Student: The target is a pyridoxamine 5'-phosphate oxidase family protein from Micromonospora.

Target sequence: MVDREPVAEPSFASEGSTPTPWSRAHERLAEAGEFYLSTVRPDGRPHAVPLLGMWLDGAMYFCSSESAQKVRNLAANPQCVLTAAGPDLDLSIEGTASRVTDKETLERVADGYGTKHGWPVTVVDGGLDGDGIGPAPYVVYEVTPAKVIGMDKEAGFNVTRWRFA

Starting minibinder: MKKIILSEKEVDSLIRRGRTFYAQMNDGYEDKPIFSFDVEEFMSKIKSIEKVKDGDKYKYIVETDLFKVELYLLLYMLFVLN

Here is the predicted structure of the unmutated complex.
């Protein structure tokens, strides 16, 4: 995935506040590591779970046990939302998930789990090996953002939306 | 073997991350976990954990061979799941 500059859209803001620049949201995405992933079950009921992930090259990445409910949900419907709360900016990432199988991207995600989360995973066929933690392989998803929504808590009330082409 | 000094807030943060990782691994699986965790094995990699007074608060001094994510899981299992 290549890091993209989204288009900011008009949003709700309190009088006197200014739209949040994408550069600040982008920085917070790069800093965040804990997210809630929302998916849709085959019967239409929502599903939400927390996960350790990372923002790399303009997309969000996470891994999962292949038998997890989120994997079944994404197989039927790749639409999902990732949310991250922060001290100054809450973010909601609407996008589509696709499984990552290419070795180069798997290696970057593995490095991210090692450096960002202290989990020394390695690349194996079809995903990641957790170095004795949990079953292998772990499948990796890339969430390509379509829209990001930011709730700025620092300077009044301000909601900014960023749309990706 | 590493010596790690953790504030009370840092320990709480590690437990929360352990909960996050455990939930990610098990995905809210209600009947039984997809992931199992050998507490005795991970405890064998801890030389010591000491809770010491630090002004008006406490800090924790941990000597361990555990990777950070393993420490997250252990703290969550010991203090939350029992």
């Amino acid at each position: 995935m290549v890091d993209r500059e989204p288009v900011a859209e008009p949003s709700f803001a309190s009088e006197g506040s200014t739209p949040t620049p994408w550069s600040r949201a982008h920085e917070r995405l790069a800093e965040a590591g804990e997210f809630y992933l929302s998916t849709v079950r085959p019967d239409g009921r929502p599903h939400a779970v927390p996960l350790l992930g990372m923002w790399l090259d303009g997309a969000m990445y996470f891994c999962s046990s292949e038998s997890a409910q989120k994997v079944r949900n994404l197989a039927a419907n790749p639409q999902c939302v990732l949310t991250a709360a922060g001290p100054d900016l809450d973010l909601s990432i609407e996008g589509t998930a696709s499984r990552v199988t290419d070795k180069e991207t798997l290696e970057r995600v593995a490095d991210g789990y090692g450096t960002k989360h202290g989990w020394p995973v390695t690349v194996v066929d079809g995903g990641l090996d957790g170095d004795g933690i949990g079953p292998a392989p772990y499948v990796v998803y890339e969430v390509t953002p379509a829209k990001v929504i930011g709730m700025d808590k620092e300077a009044g009330f301000n909601v900014t939306r960023w749309r990706f082409a | 073997m590493k010596k790690i000094i953790l504030s009370e807030k840092e320990v709480d943060s590690l437990i929360r991350r352990g909960r996050t990782f455990y939930a990610q691994m098990n995905d809210g699986y209600e009947d039984k976990p997809i992931f199992s965790f050998d507490v005795e094995e991970f405890m064998s990699k801890i030389k010591s954990i000491e809770k010491v007074k630090d002004g008006d608060k406490y800090k924790y001094i941990v000597e361990t061979d555990l990777f950070k994510v393993e420490l997250y899981l252990l703290l969550y299992m010991l203090f939350v799941l029992n």

Tutor: All structures and substitution effects here are computational predictions, not measurements.

Student: Take F21E+D27N. The binder's F21 rests against target L52, W119 and I133, while its D27 lies along A68, Q69 and K70, forming a salt bridge with K70. Should this candidate go into affinity maturation?

Tutor: No; it seems to undermine predicted binding severely, and no reliable bound structure emerges. Putting a charge in a hydrophobic patch while neutralizing a salt bridge could each be costly.

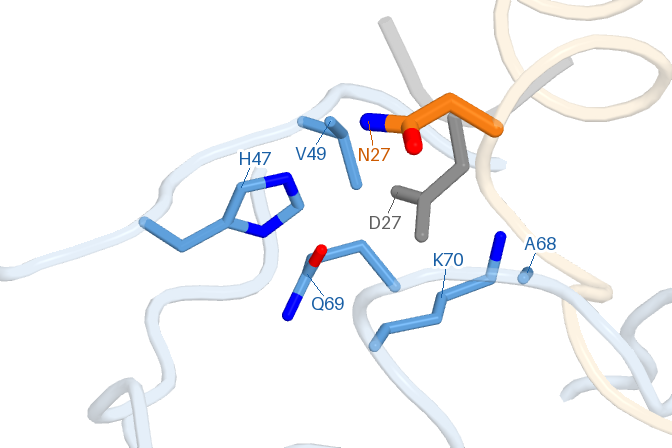
D27N laid onto the parent's pose near target A68, Q69 and K70, with the old side chain gray, the new one orange and target residues blue. Throughout, dashed lines are the polar contacts of just the one model drawn; some don't hold up in repeat predictions, and the text doesn't count them.

Student: Next is Q24W+L73N. Binder Q24 contacts target L51 and hydrogen-bonds to the backbone of L52 and C63; L73 grazes I133. Is predicted binding impaired?

Tutor: Yes, badly, and the binder's placement becomes uncertain. Tryptophan may be too bulky for glutamine's site, though L73N could also contribute.

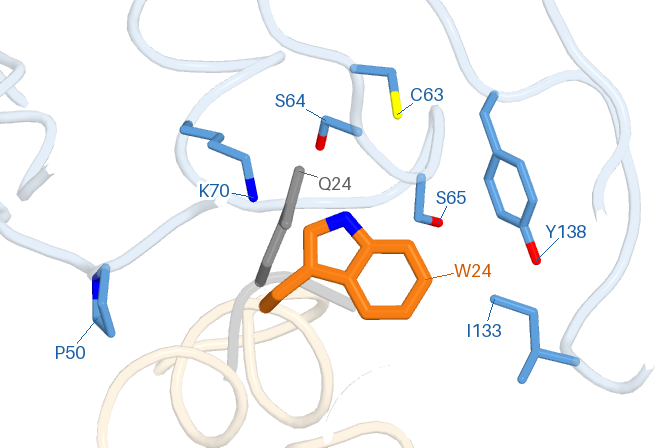
Q24W near target C63, S64 and K70.

Student: Quick sanity check on R17N+F21M, where binder R17 pairs with target E34 and F21 covers L52, W119 and I133: predicted gain, loss, or wash?

Tutor: Loss, without a dependable model of the complex. Asparagine cannot form the salt bridge, and flexible methionine may fill the patch less well than a ring.

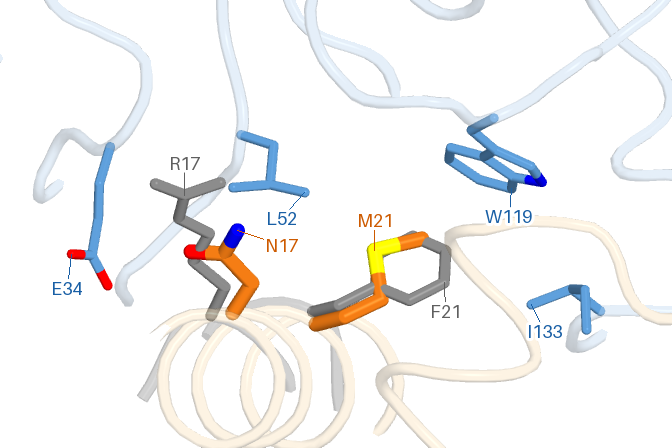
R17N+F21M near target E34, L52, W119 and I133.

Student: Now F21M+V69T. Besides F21's hydrophobic patch, this involves binder V69, which touches target W119 and shares a backbone hydrogen bond with G118. Weaker or stronger partner?

Tutor: Weaker, the prediction suggests, with no trustworthy pose. F21M recurs, casting suspicion on it, but threonine's hydroxyl may also be unwelcome beside W119.

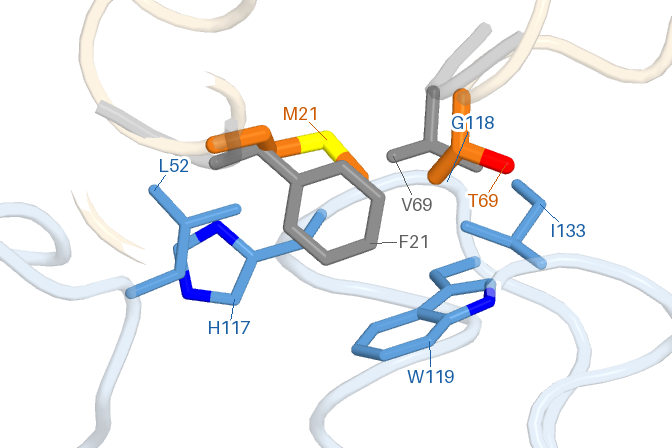
F21M+V69T near target L52, G118 and W119.

Student: In T20Q+D27E+I34Y, binder T20 hydrogen-bonds to target E34 and touches P50, L51 and L52. D27 pairs with K70, and I34 skims the S67 loop. Does this retain less predicted affinity than the parent?

Tutor: Yes, less, and its position is unresolved. Glutamate keeps the charge, but all three side chains grow, so crowding is possible.

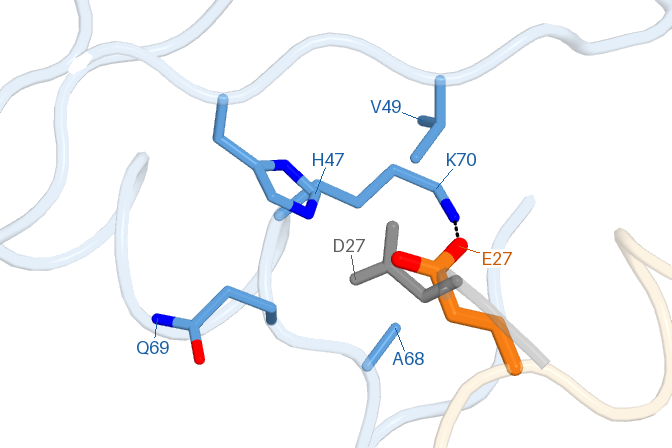
D27E near target A68, Q69 and K70.

Student: Consider F67L+V69W. Binder F67 leans on target P120, and V69 on G118 and W119. Is an increase in affinity expected?

Tutor: No; a decrease is expected. There is no credible pose to inspect, but tryptophan may be too broad beside W119.

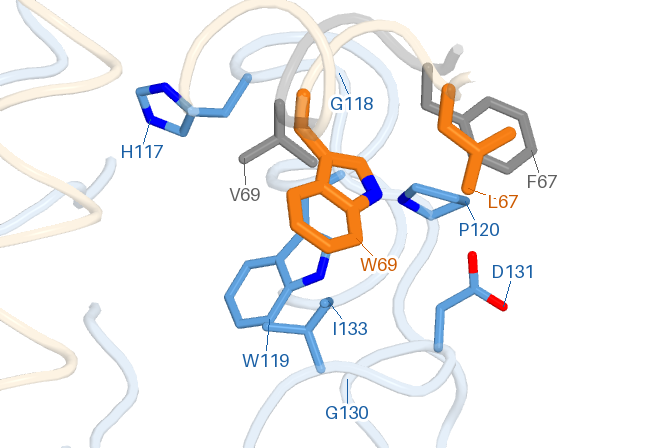
F67L+V69W near target G118, W119 and P120.

Student: What about F21G+Q24L+G28S? Binder F21 meets target L52, W119 and I133, Q24 bonds to the L52 and C63 backbone, and G28 brushes V49. Is it worth advancing?

Tutor: No; predicted binding falls sharply, leaving no settled pose. Glycine removes the ring and can destabilize the helix, while leucine's side chain cannot hydrogen-bond. Either might explain it.

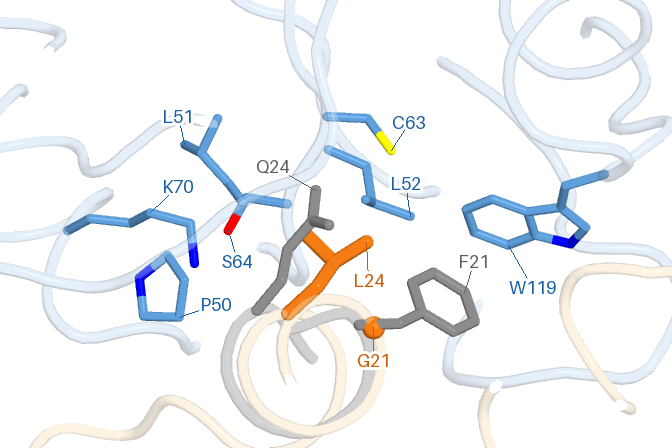
F21G+Q24L near target L52, C63 and W119.

Student: With F67N+V69M, we return to binder F67 on target P120 and V69 on G118 and W119. Does modelled binding suffer?

Tutor: Not at all; it's enhanced, and this becomes the parent. N67 keeps P120 and hydrogen-bonds to D131. M69 keeps the backbone bond and W119, and reaches L52, H117 and I133. A slender, flexible hydrophobic chain may fit where polar threonine and broad tryptophan do not, though either substitution could drive the gain. Binder R17 also leaves E34 for the K116 backbone.

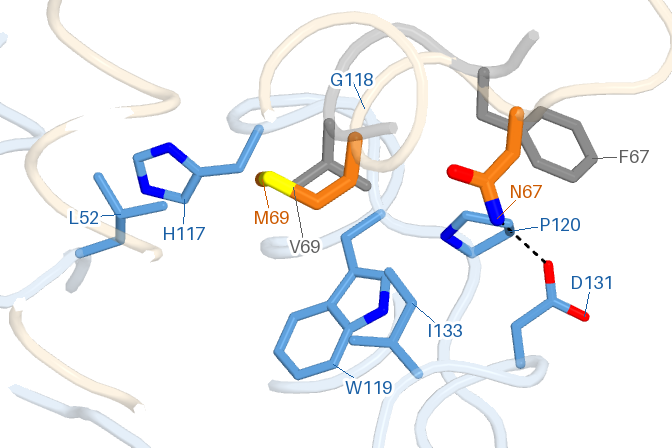
F67N+V69M near target W119, P120, D131 and I133.

Student: In this parent, binder R16 only grazes target E34, as L73 does I133. For R16S+L73F, is the forecast gain, loss, or wash?

Tutor: Loss. Yet S16 hydrogen-bonds to E34 and F73 settles against I133, so the contacts don't explain it. Losing positive charge near E34 is one possibility.

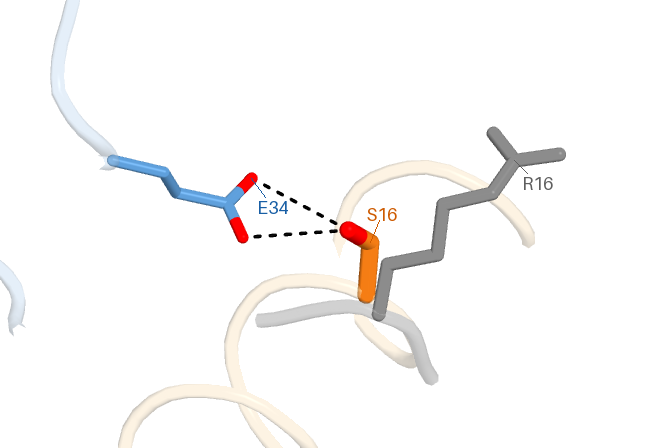
R16S near target E34.

Student: Next, T20I+F42L+Y72A. Binder T20 bonds to target E34 and sits over P50, L51 and L52. F42 has no lasting target contact, and Y72 skims H117. Is the modelled partner weaker or stronger?

Tutor: Stronger, it appears, so all three carry forward. I20 gives up the hydrogen bond but touches the same residues, and binder R17 shifts to H117. Isoleucine plausibly suits this largely nonpolar strand surface. L42 and A72 make no consistent target contact, but could help indirectly.

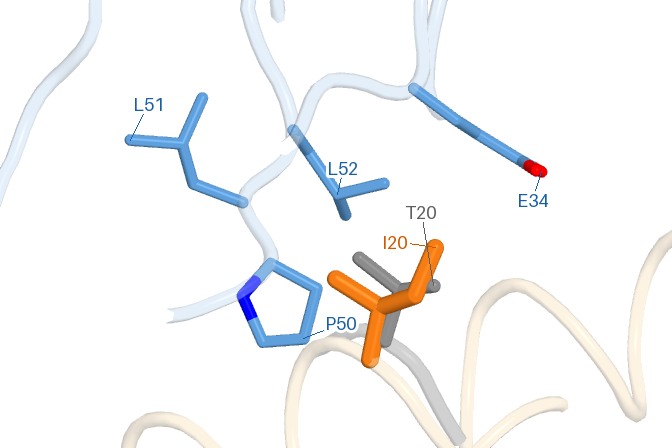
T20I near target E34, P50, L51 and L52.

Student: Then Q24L+Y29F+F35Y. Binder Q24 currently just contacts target L51. Y29 hydrogen-bonds to R72 and, backbone to backbone, to S67; F35 lies on G134 and P135. Is less affinity predicted?

Tutor: Yes, it retains less. L24 adds V49 and P50, F29 spreads along the S67 loop, and Y35 keeps its neighbors. But F29 loses the hydrogen bond to R72, and L24 is nonpolar, so extra contact may not repay lost polar complementarity.

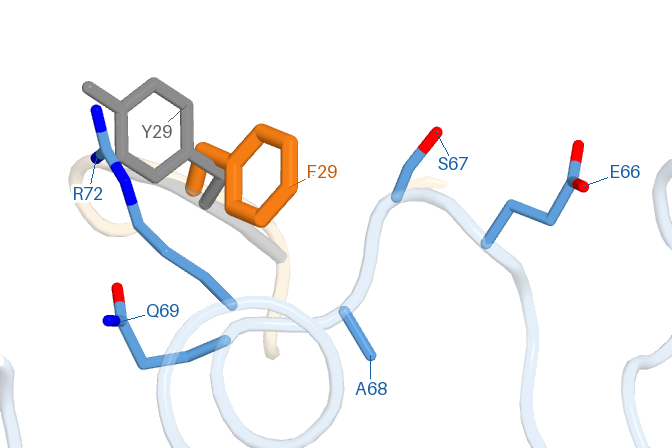
Y29F near target S67, A68, Q69 and R72.

Student: In N67Q+E70N, binder N67 touches target P120 and bonds to D131, while E70 rests on I133. Should we expect higher affinity?

Tutor: No; a large decrease is expected. P120 and I133 stay in contact, but the D131 bond disappears and binder R17 loses L52 and H117. Glutamine may be too long for that bond, and asparagine at 70 may weaken its helix.

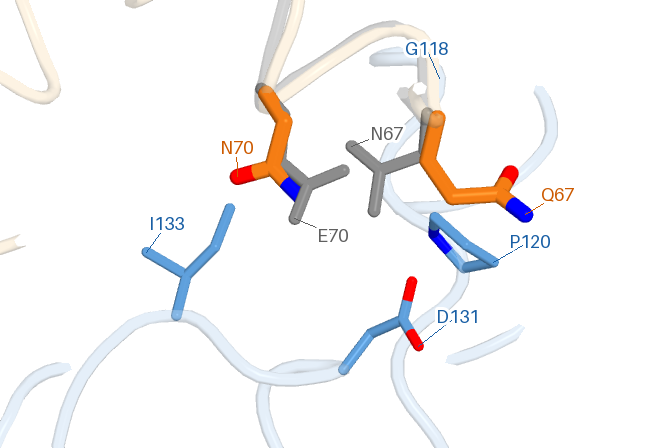
N67Q+E70N near target P120, D131 and I133.

Student: E41Y+M43A changes two residues in the binder's second helix, neither in steady contact with the target. Does it belong in affinity maturation?

Tutor: Yes; it seems to boost predicted binding and becomes the parent. Neither new residue engages the target. Binder M25 gains S64 and S65, and Q24's backbone bonds to K70, while R17 loses L52 and H117. The first helix may be repositioned, but the contacts don't show why.

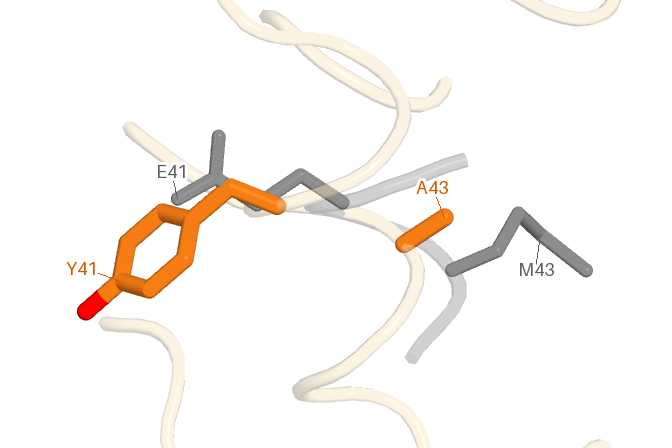
E41Y+M43A, with no target residue close enough to draw.

Student: Now R17M+R19Q+M77Y. Binder R17 only skims target E34, L52, K116 and H117; R19 and M77 have no regular target contacts. Is computed binding impaired?

Tutor: Not at all; it's enhanced, and these join the parent. M17 nestles against L52 and H117, while Q19 and Y77 remain unengaged. Some contacts lapse, including binder F21's with I133. Methionine may offer nonpolar reach that asparagine lacks, without arginine's charge, but its contribution isn't isolated.

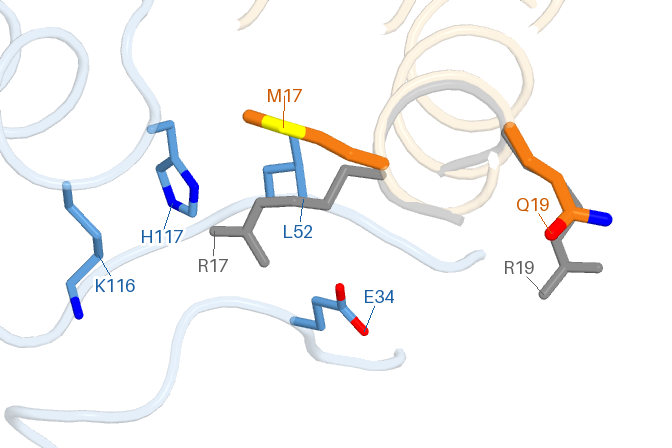
R17M+R19Q with target E34, L52, K116 and H117.

Student: Take F21W+Q24F+M25H. Binder F21 touches target L52 and W119, Q24 again bonds to the L52 and C63 backbone, and M25 lies against C63, S64, S65 and Y138. Predicted gain, loss, or wash?

Tutor: A heavy loss. W21 adds I133 and G134, and H25 bonds to Y138. However, F24 forfeits glutamine's side-chain bonds, H25 leaves C63 through S65, and binder M17 loses its contacts. These rings may keep the helix from seating properly.

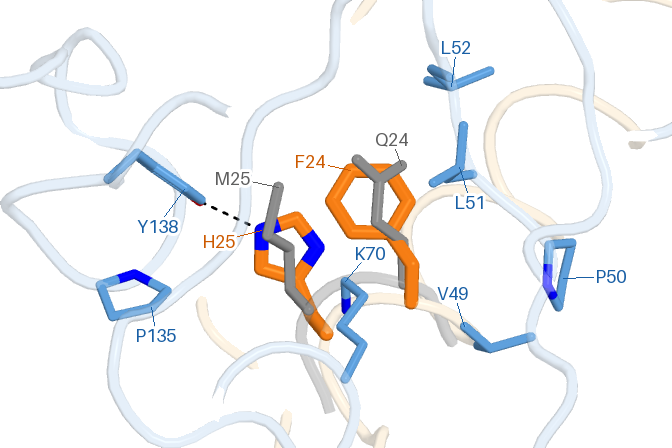
Q24F+M25H near target L51, L52, P135 and Y138.

Student: In I20R+D27W+K68N, binder I20 covers target E34 and P50 through L52. D27 bonds to H47, Q69 and K70, and K68 shares a backbone bond with G118. Weaker or stronger in the prediction?

Tutor: Much weaker, it appears. R20 gains a salt bridge with E34 but abandons L51 and L52. W27 loses the H47 and K70 bonds, and binder Y29 loses its R72 bond. N68 preserves the G118 contact, so positions 20 and 27 are likelier causes.

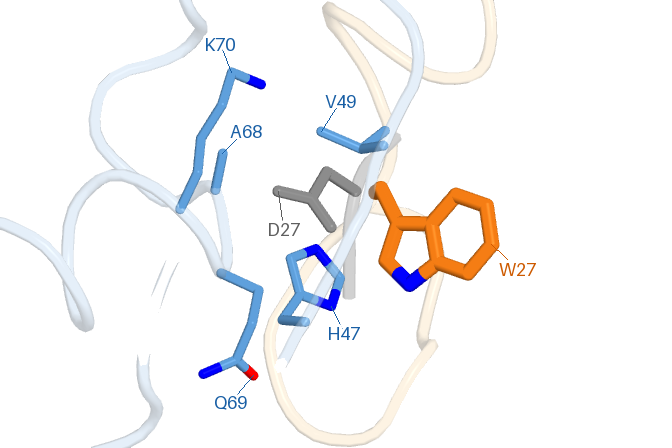
D27W near target H47, V49, Q69 and K70.

Student: For R16M+I20A+E70Q, binder R16 now has a salt bridge with target E34, I20 covers E34 and P50 through L52, and E70 touches I133. Is less predicted affinity retained?

Tutor: Yes, less. M16 disengages and A20 hardly reaches P50 and L52, while Q70 keeps I133. Losing both the charge pair and hydrophobic bulk probably accounts for it.

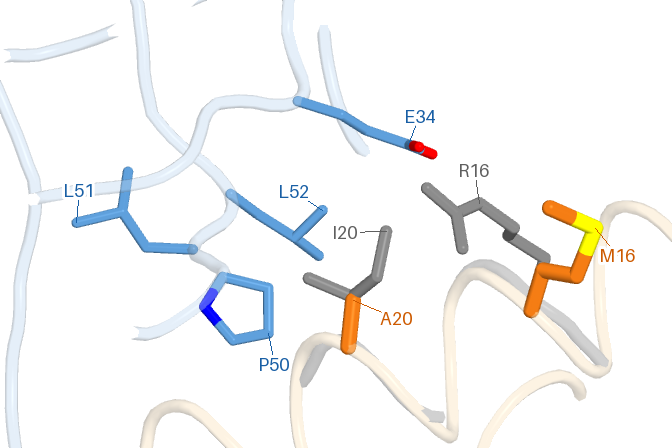
R16M+I20A near target E34, P50, L51 and L52.

Student: And R16V+Q24L+K68N? Binder R16 pairs with target E34, Q24 bonds to the L52 and C63 backbone, and K68 meets G118. Is affinity expected to rise?

Tutor: No; a steep decrease is expected, with no convincing pose. Valine and leucine cannot supply the polar interactions they replace, which may explain it.

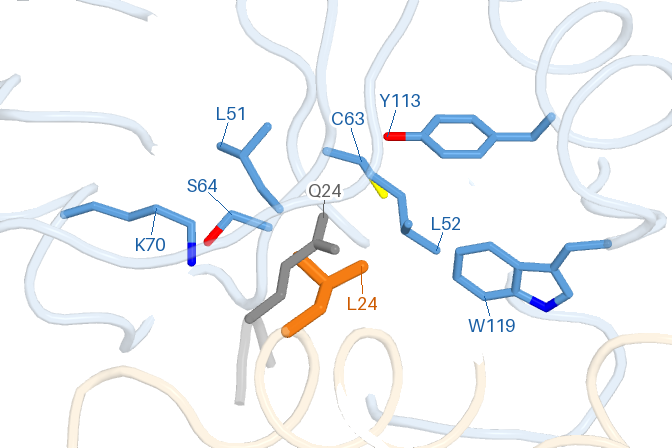
Q24L near target L51, L52, C63 and K70.

Student: Which design comes out best overall?

Tutor: The parent carrying R17M+R19Q+T20I+E41Y+F42L+M43A+F67N+V69M+Y72A+M77Y. It is predicted to bind far better than the start, with a confidently modelled interface.

Its sequence: MKKIILSEKEVDSLIRMGQIFYAQMNDGYEDKPIFSFDVEYLASKIKSIEKVKDGDKYKYIVETDLNKMELALLLYYLFVLN

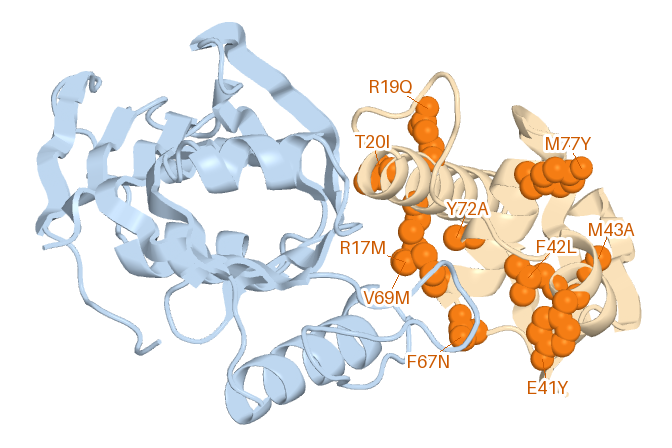
The final complex, with the target pale blue, the binder pale orange and side chains that differ from the start as orange spheres.

Student: So what does this target want from a binder?

Tutor: The predictions favor a helix laying hydrophobic side chains around target L52: methionine at binder 17 toward H117, isoleucine at 20 over P50 and L51, and phenylalanine at 21 against W119. Methionine at 25 fits beside C63 through S65 and Y138.

They also favor precise polar partners: binder R16 for target E34, Q24 for the L52 and C63 backbone, D27 for H47 and K70, and Y29 for R72. On the other flank, binder N67 meets target P120, M69 touches W119, and the backbone at 68 and 69 bonds to G118. Binder F35, E70 and L73 gather around I133. N67's bond to D131 is absent from the final model, so it may be dispensable.

Substitutions always come in groups here, so single-position lessons are inferences. Still, every candidate replacing R16, F21, Q24 or D27 fares worse. The predictions argue against large rings at 24, 27 or 69, against a tiny or charged residue at 20, and against trading well-placed polar groups merely for more contact.